# Substitutions in a nanobody against a winged helix-turn-helix protein

The site on this target, a winged helix-turn-helix domain-containing protein from Enterobacteriaceae, mixes nonpolar side chains with glutamates, histidines and exposed backbone. A binder has to cover the nonpolar parts without stranding polar groups away from both water and hydrogen-bond partners. The binder here is a 115-residue nanobody. All structures and binding outcomes are computed predictions, not measurements.

Target sequence: AKKKKKKPLELRELVVRVKNLLWRIDLARPTPQNASENCYMFSGYCLNVMNHTLEHNGEAIKLTRAEYELLLAFVTNPGKVLHRERLLRMLSARRVETPDLRTIDVLVRRLRHKITPELLVTQHGEGYFLASEVY

Starting design: QVQLQESGGGLVQAGGSLRLSCAASGSISSFNNLTWYRQAPGKQREWVATMLRSGTVYYASSVEGRFTLSRDNAKNTVYLQMNSLKPEDTAVYYCNLVRRKRSYWGQGTQVTVSS

Predicted starting complex, target first:
């Protein structure tokens, strides 16, 4: 290992990488916060509960009603493990057809294809949680 | 592009300790979450612990009280301190960092706990 060994270009590469990260942080910052319109912000996504849309940096992400309601359940309970039975009850209360617990697992899989999958964490035998702060 | 390298795995007897490290090629203070996963042979990948940007940490029930997730932002490194190790903890451990739409994975480090 040559941790102390530095090529002449390593510092320049690091500077470029740092600048790119800082630029991405600035671009991801949601300049217009729609908190008064019940927007939930998490990990660069914006879930607008007034018009039921999901966006990331202005790019719309199409959600079915079932997917929207599932994501809403997560963003209103950040960091809490939501058992499949509780998710089923929450979606049923919103009049989403959820005939059994496997419907929850299917919906989570569908959401993972639409947002960064590692934001929805499976706690085996217990349920799921959203691994993000929500603003 | 961020690259991740796990280290610190090895062979340890039950009841022993190991500290895993995940070194990032860039700043980790801007990431939305920092997660360790593990995967035993023939099993699905299992969530172990997550730290949010705020520093709040969540643990799987199987490791809570035994594992501690921490970070050193100055060194761009995430740590998983594993105490009271059990044979059931044997797995390849993976570091994952999430920033917005991007998810970054290391290549994994093997942990083997003998009885």
């Amino acid at each position: 290992a040559k941790k102390k060994k530095k090529k002449p270009l390593e510092l320049r590469e690091l500077v470029v990488r740092v600048k790119n990260l800082l630029w991405r942080i600035d671009l991801a910052r949601p300049t217009p916060q729609n908190a008064s319109e019940n927007c939930y912000m998490f990990s660069g996504y914006c879930l607008n509960v007034m018009n039921h849309t999901l966006e990331h940096n202005g790019e719309a992400i199409k959600l079915t009603r079932a997917e929207y309601e599932l994501l809403l359940a997560f963003v209103t309970n950040p960091g809490k493990v939501l058992h499949r039975e509780r998710l089923l009850r929450m979606l049923s209360a919103r009049r989403v057809e959820t005939p059994d617990l496997r419907t929850i697992d299917v919906l989570v899989r569908r959401l993972r294809h639409k947002i960064t999958p590692e934001l929805l964490v499976t706690q085996h035998g217990e349920g799921y949680f959203l691994a993000s702060e929500v603003y | 592009q961020v690259q991740l390298q796990e280290s610190g795995g090895g062979l340890v007897q039950a009841g022993g300790s190991l500290r895993l490290s995940c070194a990032a090629s860039g700043s980790i203070s801007s990431f939305n979450n920092l997660t360790w996963y593990r995967q035993a042979p023939g099993k699905q990948r299992e969530w172990v612990a997550t730290m949010l940007r705020s520093g709040t940490v969540y643990y799987a029930s199987s490791v809570e009280g035994r594992f501690t997730l921490s970070r050193d932002n100055a060194k761009n490194t995430v740590y998983l301190q594993m105490n009271s190790l059990k044979p059931e903890d044997t797995a390849v451990y993976y570091c994952n960092l999430v920033r917005r739409k991007r998810s970054y994975w290391g290549q994994g480090t093997q942990v083997t706990v003998s009885s």

Residues are numbered sequentially along each chain, not by an antibody scheme.

1. V57L lengthens a binder CDR2 side chain that has no steady contact with the target. Were the binder to take on this substitution, the predicted result would be a large improvement in binding over the starting design. Leu57 makes no steady contact either, so the contacts do not explain the gain. V57L is carried forward.

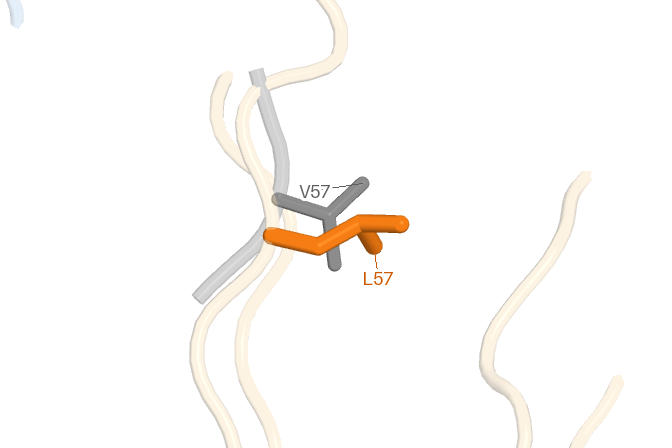
V57L is shown with the old side chain gray and the new one orange; target residues, blue in other close-ups, are too distant to be drawn. Here and below, any dashes link polar atoms that lie close in one sampled model; the text goes by what most predictions agree on, which may be fewer bonds.

2. The next mutant pairs N33L in CDR1 with K101R in CDR3. Binder Asn33 rests against target Ala131 and hydrogen-bonds to its backbone, while Lys101 touches target His56. Once both substitutions are in the sequence, predicted affinity is much lower than for the best design so far. Leu33 meets target Glu118, Leu119 and Ala131 without the hydrogen bond, and Arg101 stays against His56. Binder Ser54 also loses a backbone hydrogen bond to target Glu133. This mutant cannot apportion the loss, and the pair is dropped.

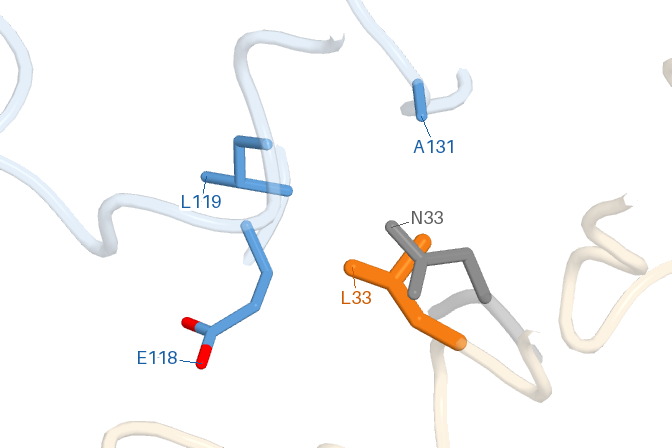
N33L is shown with target Glu118, Leu119 and Ala131.

3. N33L is now made alone, removing the amide that bonds to target Ala131. In this mutant, the modelled interaction with the target is weakened. Leu33 again lies against target Glu118, Leu119 and Ala131, while binder Asn32, Asn96 and Val98 lose contact with target Ser43, Glu118 and Thr116, respectively. Leucine's nonpolar bulk may unsettle its neighbours. The loss is milder than in mutant 2, suggesting that K101R adds to it there.

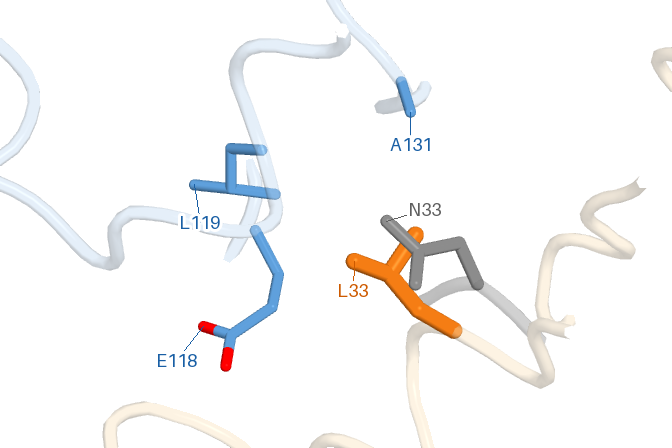
The single substitution N33L is shown beside target Glu118, Leu119 and Ala131.

4. V98S puts a small polar residue in CDR3 where valine touches target Thr116 and Leu119. It yields a binder expected to grip the target far less firmly than the best design so far. No reliable bound arrangement emerges. Possibly the present pose relies on nonpolar cover of Leu119, which a hydroxyl supplies poorly.

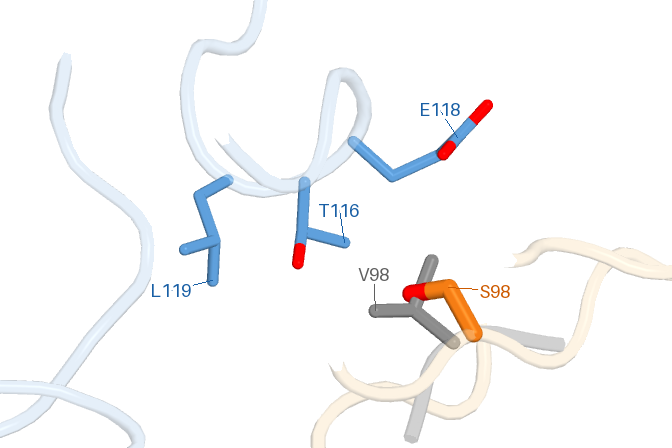
V98S is shown with target Thr116, Glu118 and Leu119.

5. N33L and V98S are combined, replacing the binder's partners for target Ala131, Thr116 and Leu119. Carrying both, the computed complex appears much less stable than that of the best design so far. Leu33 reaches target Glu118 and Leu119, but Ser98 only grazes Thr116 and Glu118. Other contacts rearrange, with binder Thr56 gaining a hydrogen bond to target Glu133 as Ser54 loses one. The added leucine apparently cannot stand in for the missing valine.

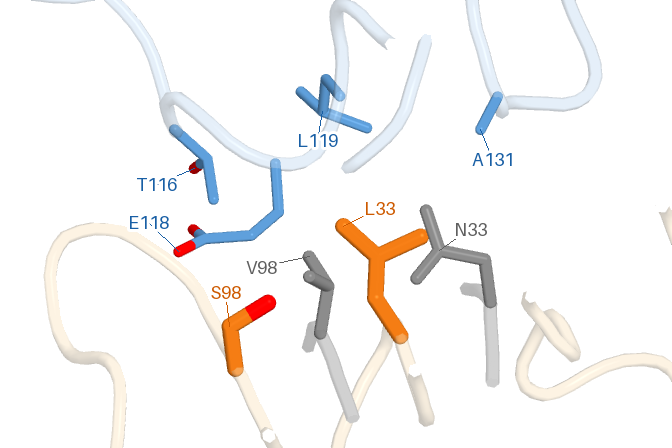
N33L and V98S are shown with target Thr116, Glu118, Leu119 and Ala131.

6. K101R alone exchanges the lysine lying against target His56 for another cation. Were the binder to adopt it, the predicted result would be a loss of binding. Arg101 keeps the His56 contact and adds a salt bridge to target Glu59, so the contacts do not account for the loss. In general, a salt bridge need not repay the cost of stripping water from its charges.

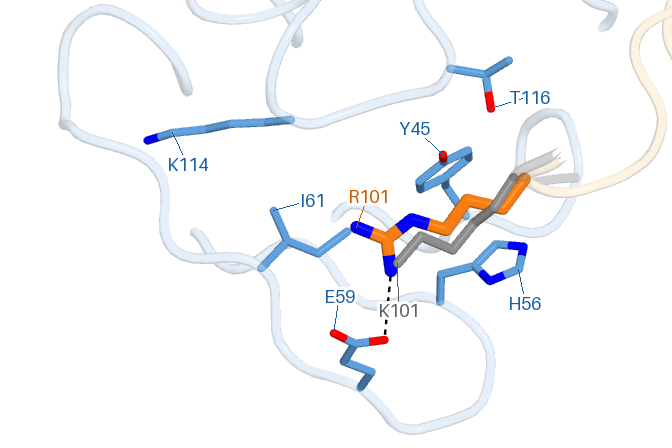
K101R is shown with the old binder laid onto the new pose, near target residues including Tyr45, His56 and Glu59.

7. L52N replaces a CDR2 leucine that lies across target loop residues Ala131, Ser132 and Glu133. Once it is in the sequence, predicted affinity is far lower. The mutant cannot be placed on the target with confidence. Asparagine is close to leucine in size, which points to lost nonpolar contact as the likely cause.

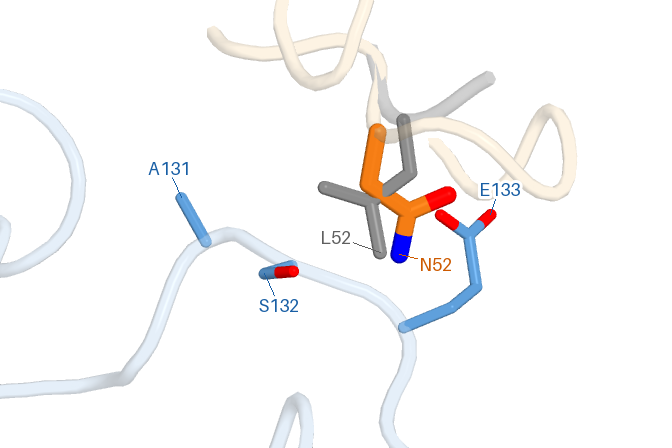
L52N is laid onto the earlier design's pose, beside target Ala131, Ser132 and Glu133.

8. L52Y puts an aromatic ring in place of the same leucine, over target Ala131 to Glu133. In this mutant, the modelled interaction is greatly weakened. Its contacts are again uncertain, but the ring may be too large or rigid for the space. Together, the two mutants suggest that both shape and polarity matter at binder position 52.

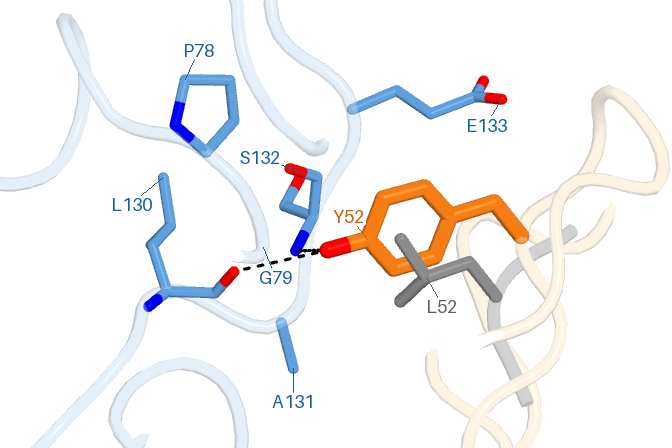
L52Y is shown with target Pro78, Gly79 and Leu130 to Glu133.

9. Y58F, R102D and S103N come together. Binder Tyr58 hydrogen-bonds to the backbone of target Gly79 and touches Phe129, Arg102 brushes target Thr116, and Ser103 hydrogen-bonds to target Glu118. The set yields a binder predicted to hold the target much less firmly than the best design so far. Phe58 contacts target Gly79, Val81 and Phe129 but lacks the hydrogen bond. Asp102 has no steady partner, while Asn103 keeps the Glu118 bond and touches Thr116. The missing hydroxyl or the charge reversal near a glutamate could be responsible, but no substitution is isolated.

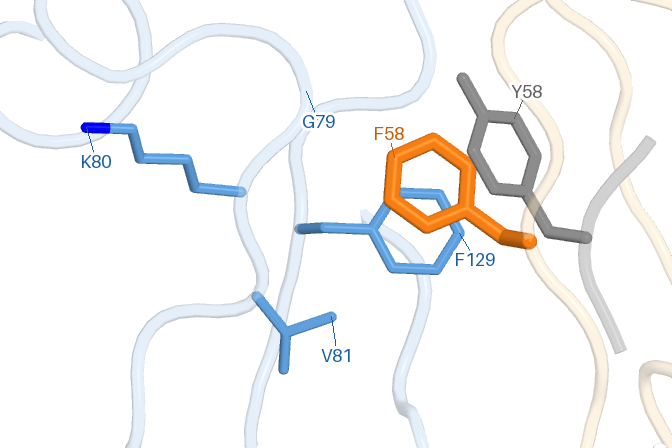
Y58F is shown with target Gly79, Lys80, Val81 and Phe129.

10. N33D turns the amide that bonds to the backbone of target Ala131 into a carboxylate. Carrying it, the modelled complex appears far less stable than that of the best design so far. No dependable pose results. Aspartate keeps asparagine's shape but cannot donate a side-chain hydrogen bond, and its charge may be repelled by target Glu118.

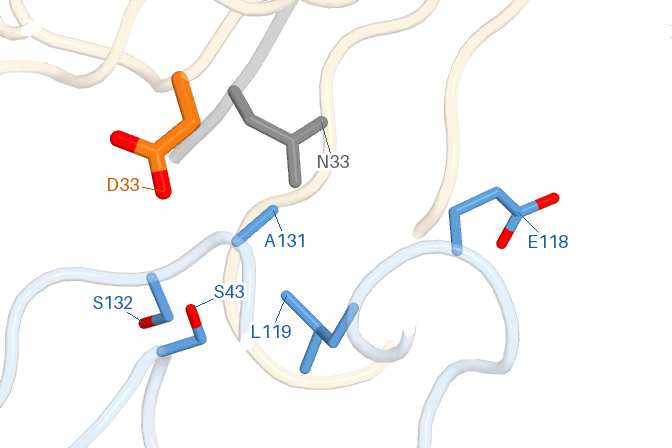
N33D is shown with target Ser43, Glu118, Leu119, Ala131 and Ser132.

11. N96R, V98I and R100L alter CDR3, where Asn96 touches target Glu118, Val98 touches target Thr116 and Leu119, and Arg100 has a backbone hydrogen bond with Thr116. Were the binder to take on all three, the expected result would be a large loss of binding. The bound geometry is unresolved. Larger residues at 96 and 98 may crowd the interface, though the effects cannot be separated.

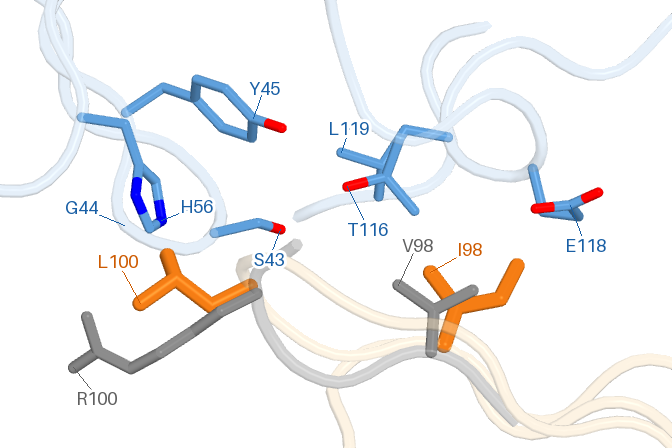
R100L and V98I are laid onto the earlier design's pose, near target residues including His56, Thr116, Glu118 and Leu119.

12. R53Y, Y58F and N96H are made together. Binder Arg53 skims target Glu133 and Tyr135, Tyr58 engages target Gly79 and Phe129, and Asn96 sits against target Glu118. Once these substitutions are in place, computed affinity is much lower. There is no trustworthy pose to inspect. Y58F recurs from mutant 9 and a larger residue at 96 from mutant 11, making both suspect without isolating either.

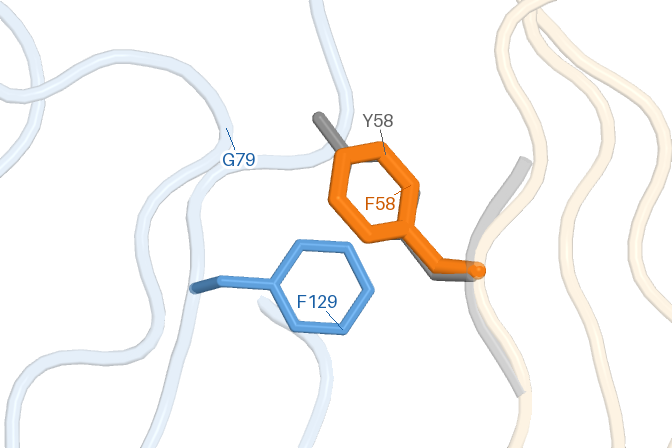
Y58F is laid onto the earlier design's pose, beside target Gly79 and Phe129.

13. N32D and K101R are added to the best design so far, which still carries only V57L. Binder Asn32 hydrogen-bonds to target Ser43, and Lys101 touches target His56. In this mutant, the predicted interaction is strengthened. Asp32 stays against Ser43 without the hydrogen bond, while Arg101 contacts target His56 and Tyr45 and hydrogen-bonds to the latter. Since K101R alone is unfavorable, N32D seems to make the difference, perhaps by helping the arginine settle differently, although it is not tested alone. Both are carried forward.

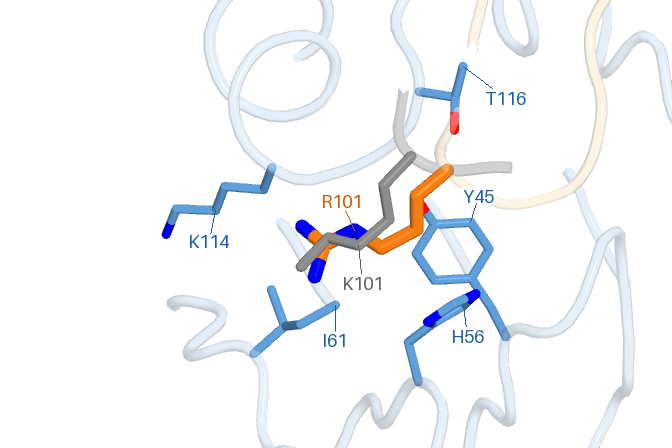
K101R is shown with target Tyr45, His56, Ile61, Lys114 and Thr116.

14. N33A, V98G and R100P shrink three side chains. Binder Asn33 bonds to target Ala131, Val98 touches target Thr116 and Leu119, and Arg100 hydrogen-bonds to target Asn57 and Thr116. The combination yields a binder expected to grip more firmly than the best design so far. The pose shifts, leaving Ala33 and Gly98 in only glancing contact and Pro100 against target His56. Binder Asp32 leaves target Ser43 to hydrogen-bond with Thr116, and binder Thr56 bonds to target Glu133. Smaller residues and a reshaped CDR3 backbone may permit this new seating, in which the old contacts at 33 and 98 are dispensable. All three are kept, and none can be credited alone.

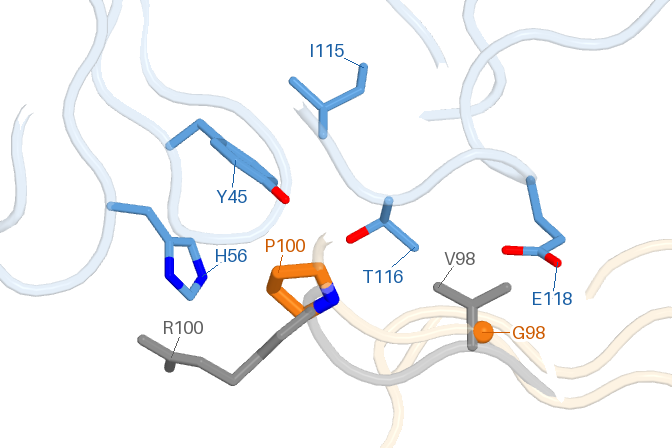
R100P and V98G are shown with the old binder laid onto the new pose, near target Tyr45, His56, Ile115, Thr116 and Glu118.

15. R99L removes a CDR3 arginine in light contact with target Thr116, Pro117 and Glu118. Carrying it, the computed complex appears much less stable than that of the best design so far. Leu99 makes a backbone hydrogen bond with Thr116, and binder Tyr37 gains contact with Glu118, so the contacts leave the loss unexplained. Arginine may supply longer-range attraction to the glutamate, and it is retained.

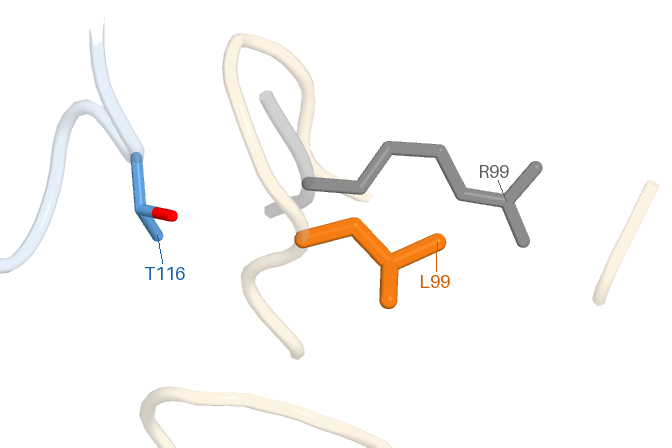
R99L is shown with target Thr116.

The best design overall is mutant 14, carrying N32D, N33A, V57L, V98G, R100P and K101R. It is predicted to bind far better than the starting design, and its interface is modelled with confidence.

Final design: QVQLQESGGGLVQAGGSLRLSCAASGSISSFDALTWYRQAPGKQREWVATMLRSGTLYYASSVEGRFTLSRDNAKNTVYLQMNSLKPEDTAVYYCNLGRPRRSYWGQGTQVTVSS

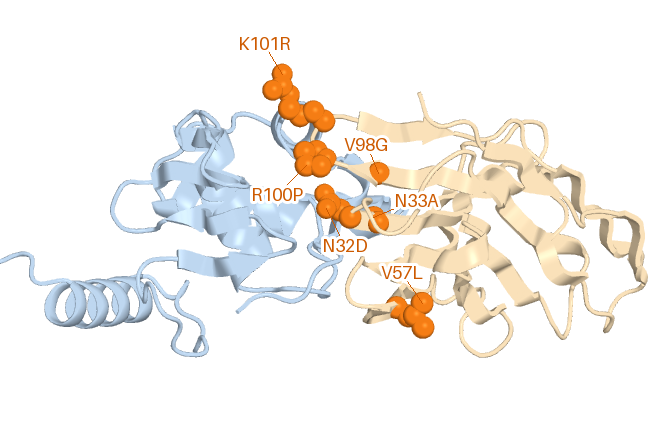
The whole final complex is shown with the target pale blue, the binder pale orange and side chains that differ from the start as orange spheres.

For this target, the predictions favor nonpolar contacts flanked by hydrogen bonds. Binder Trp47 covers target Val121 and Phe129, Leu52 offers a medium aliphatic side chain to target Ala131 and Ser132, and Tyr58 touches Phe129 while bonding to the Ser132 backbone. Small neutral polar residues serve the target's glutamates, with binder Ser54 and Thr56 at Glu133, and Asn96 and Ser103 at Glu118. Framework Gln44 and Arg45 hydrogen-bond to target His124.

The predictions also favor binder Leu57 and Arg99, despite little direct contact. Other preferences come as sets. Asp32 goes with Arg101, which in the final pose meet target Thr116 and Lys114 to Ile115, respectively, and Ala33 and Gly98 go with Pro100. The predictions disfavor asparagine or tyrosine at 52, leucine or aspartate at 33, serine at 98 and leucine at 99, each in the background tested. Larger residues at 96 and loss of the Tyr58 hydroxyl warrant caution, though that evidence comes only from combined substitutions.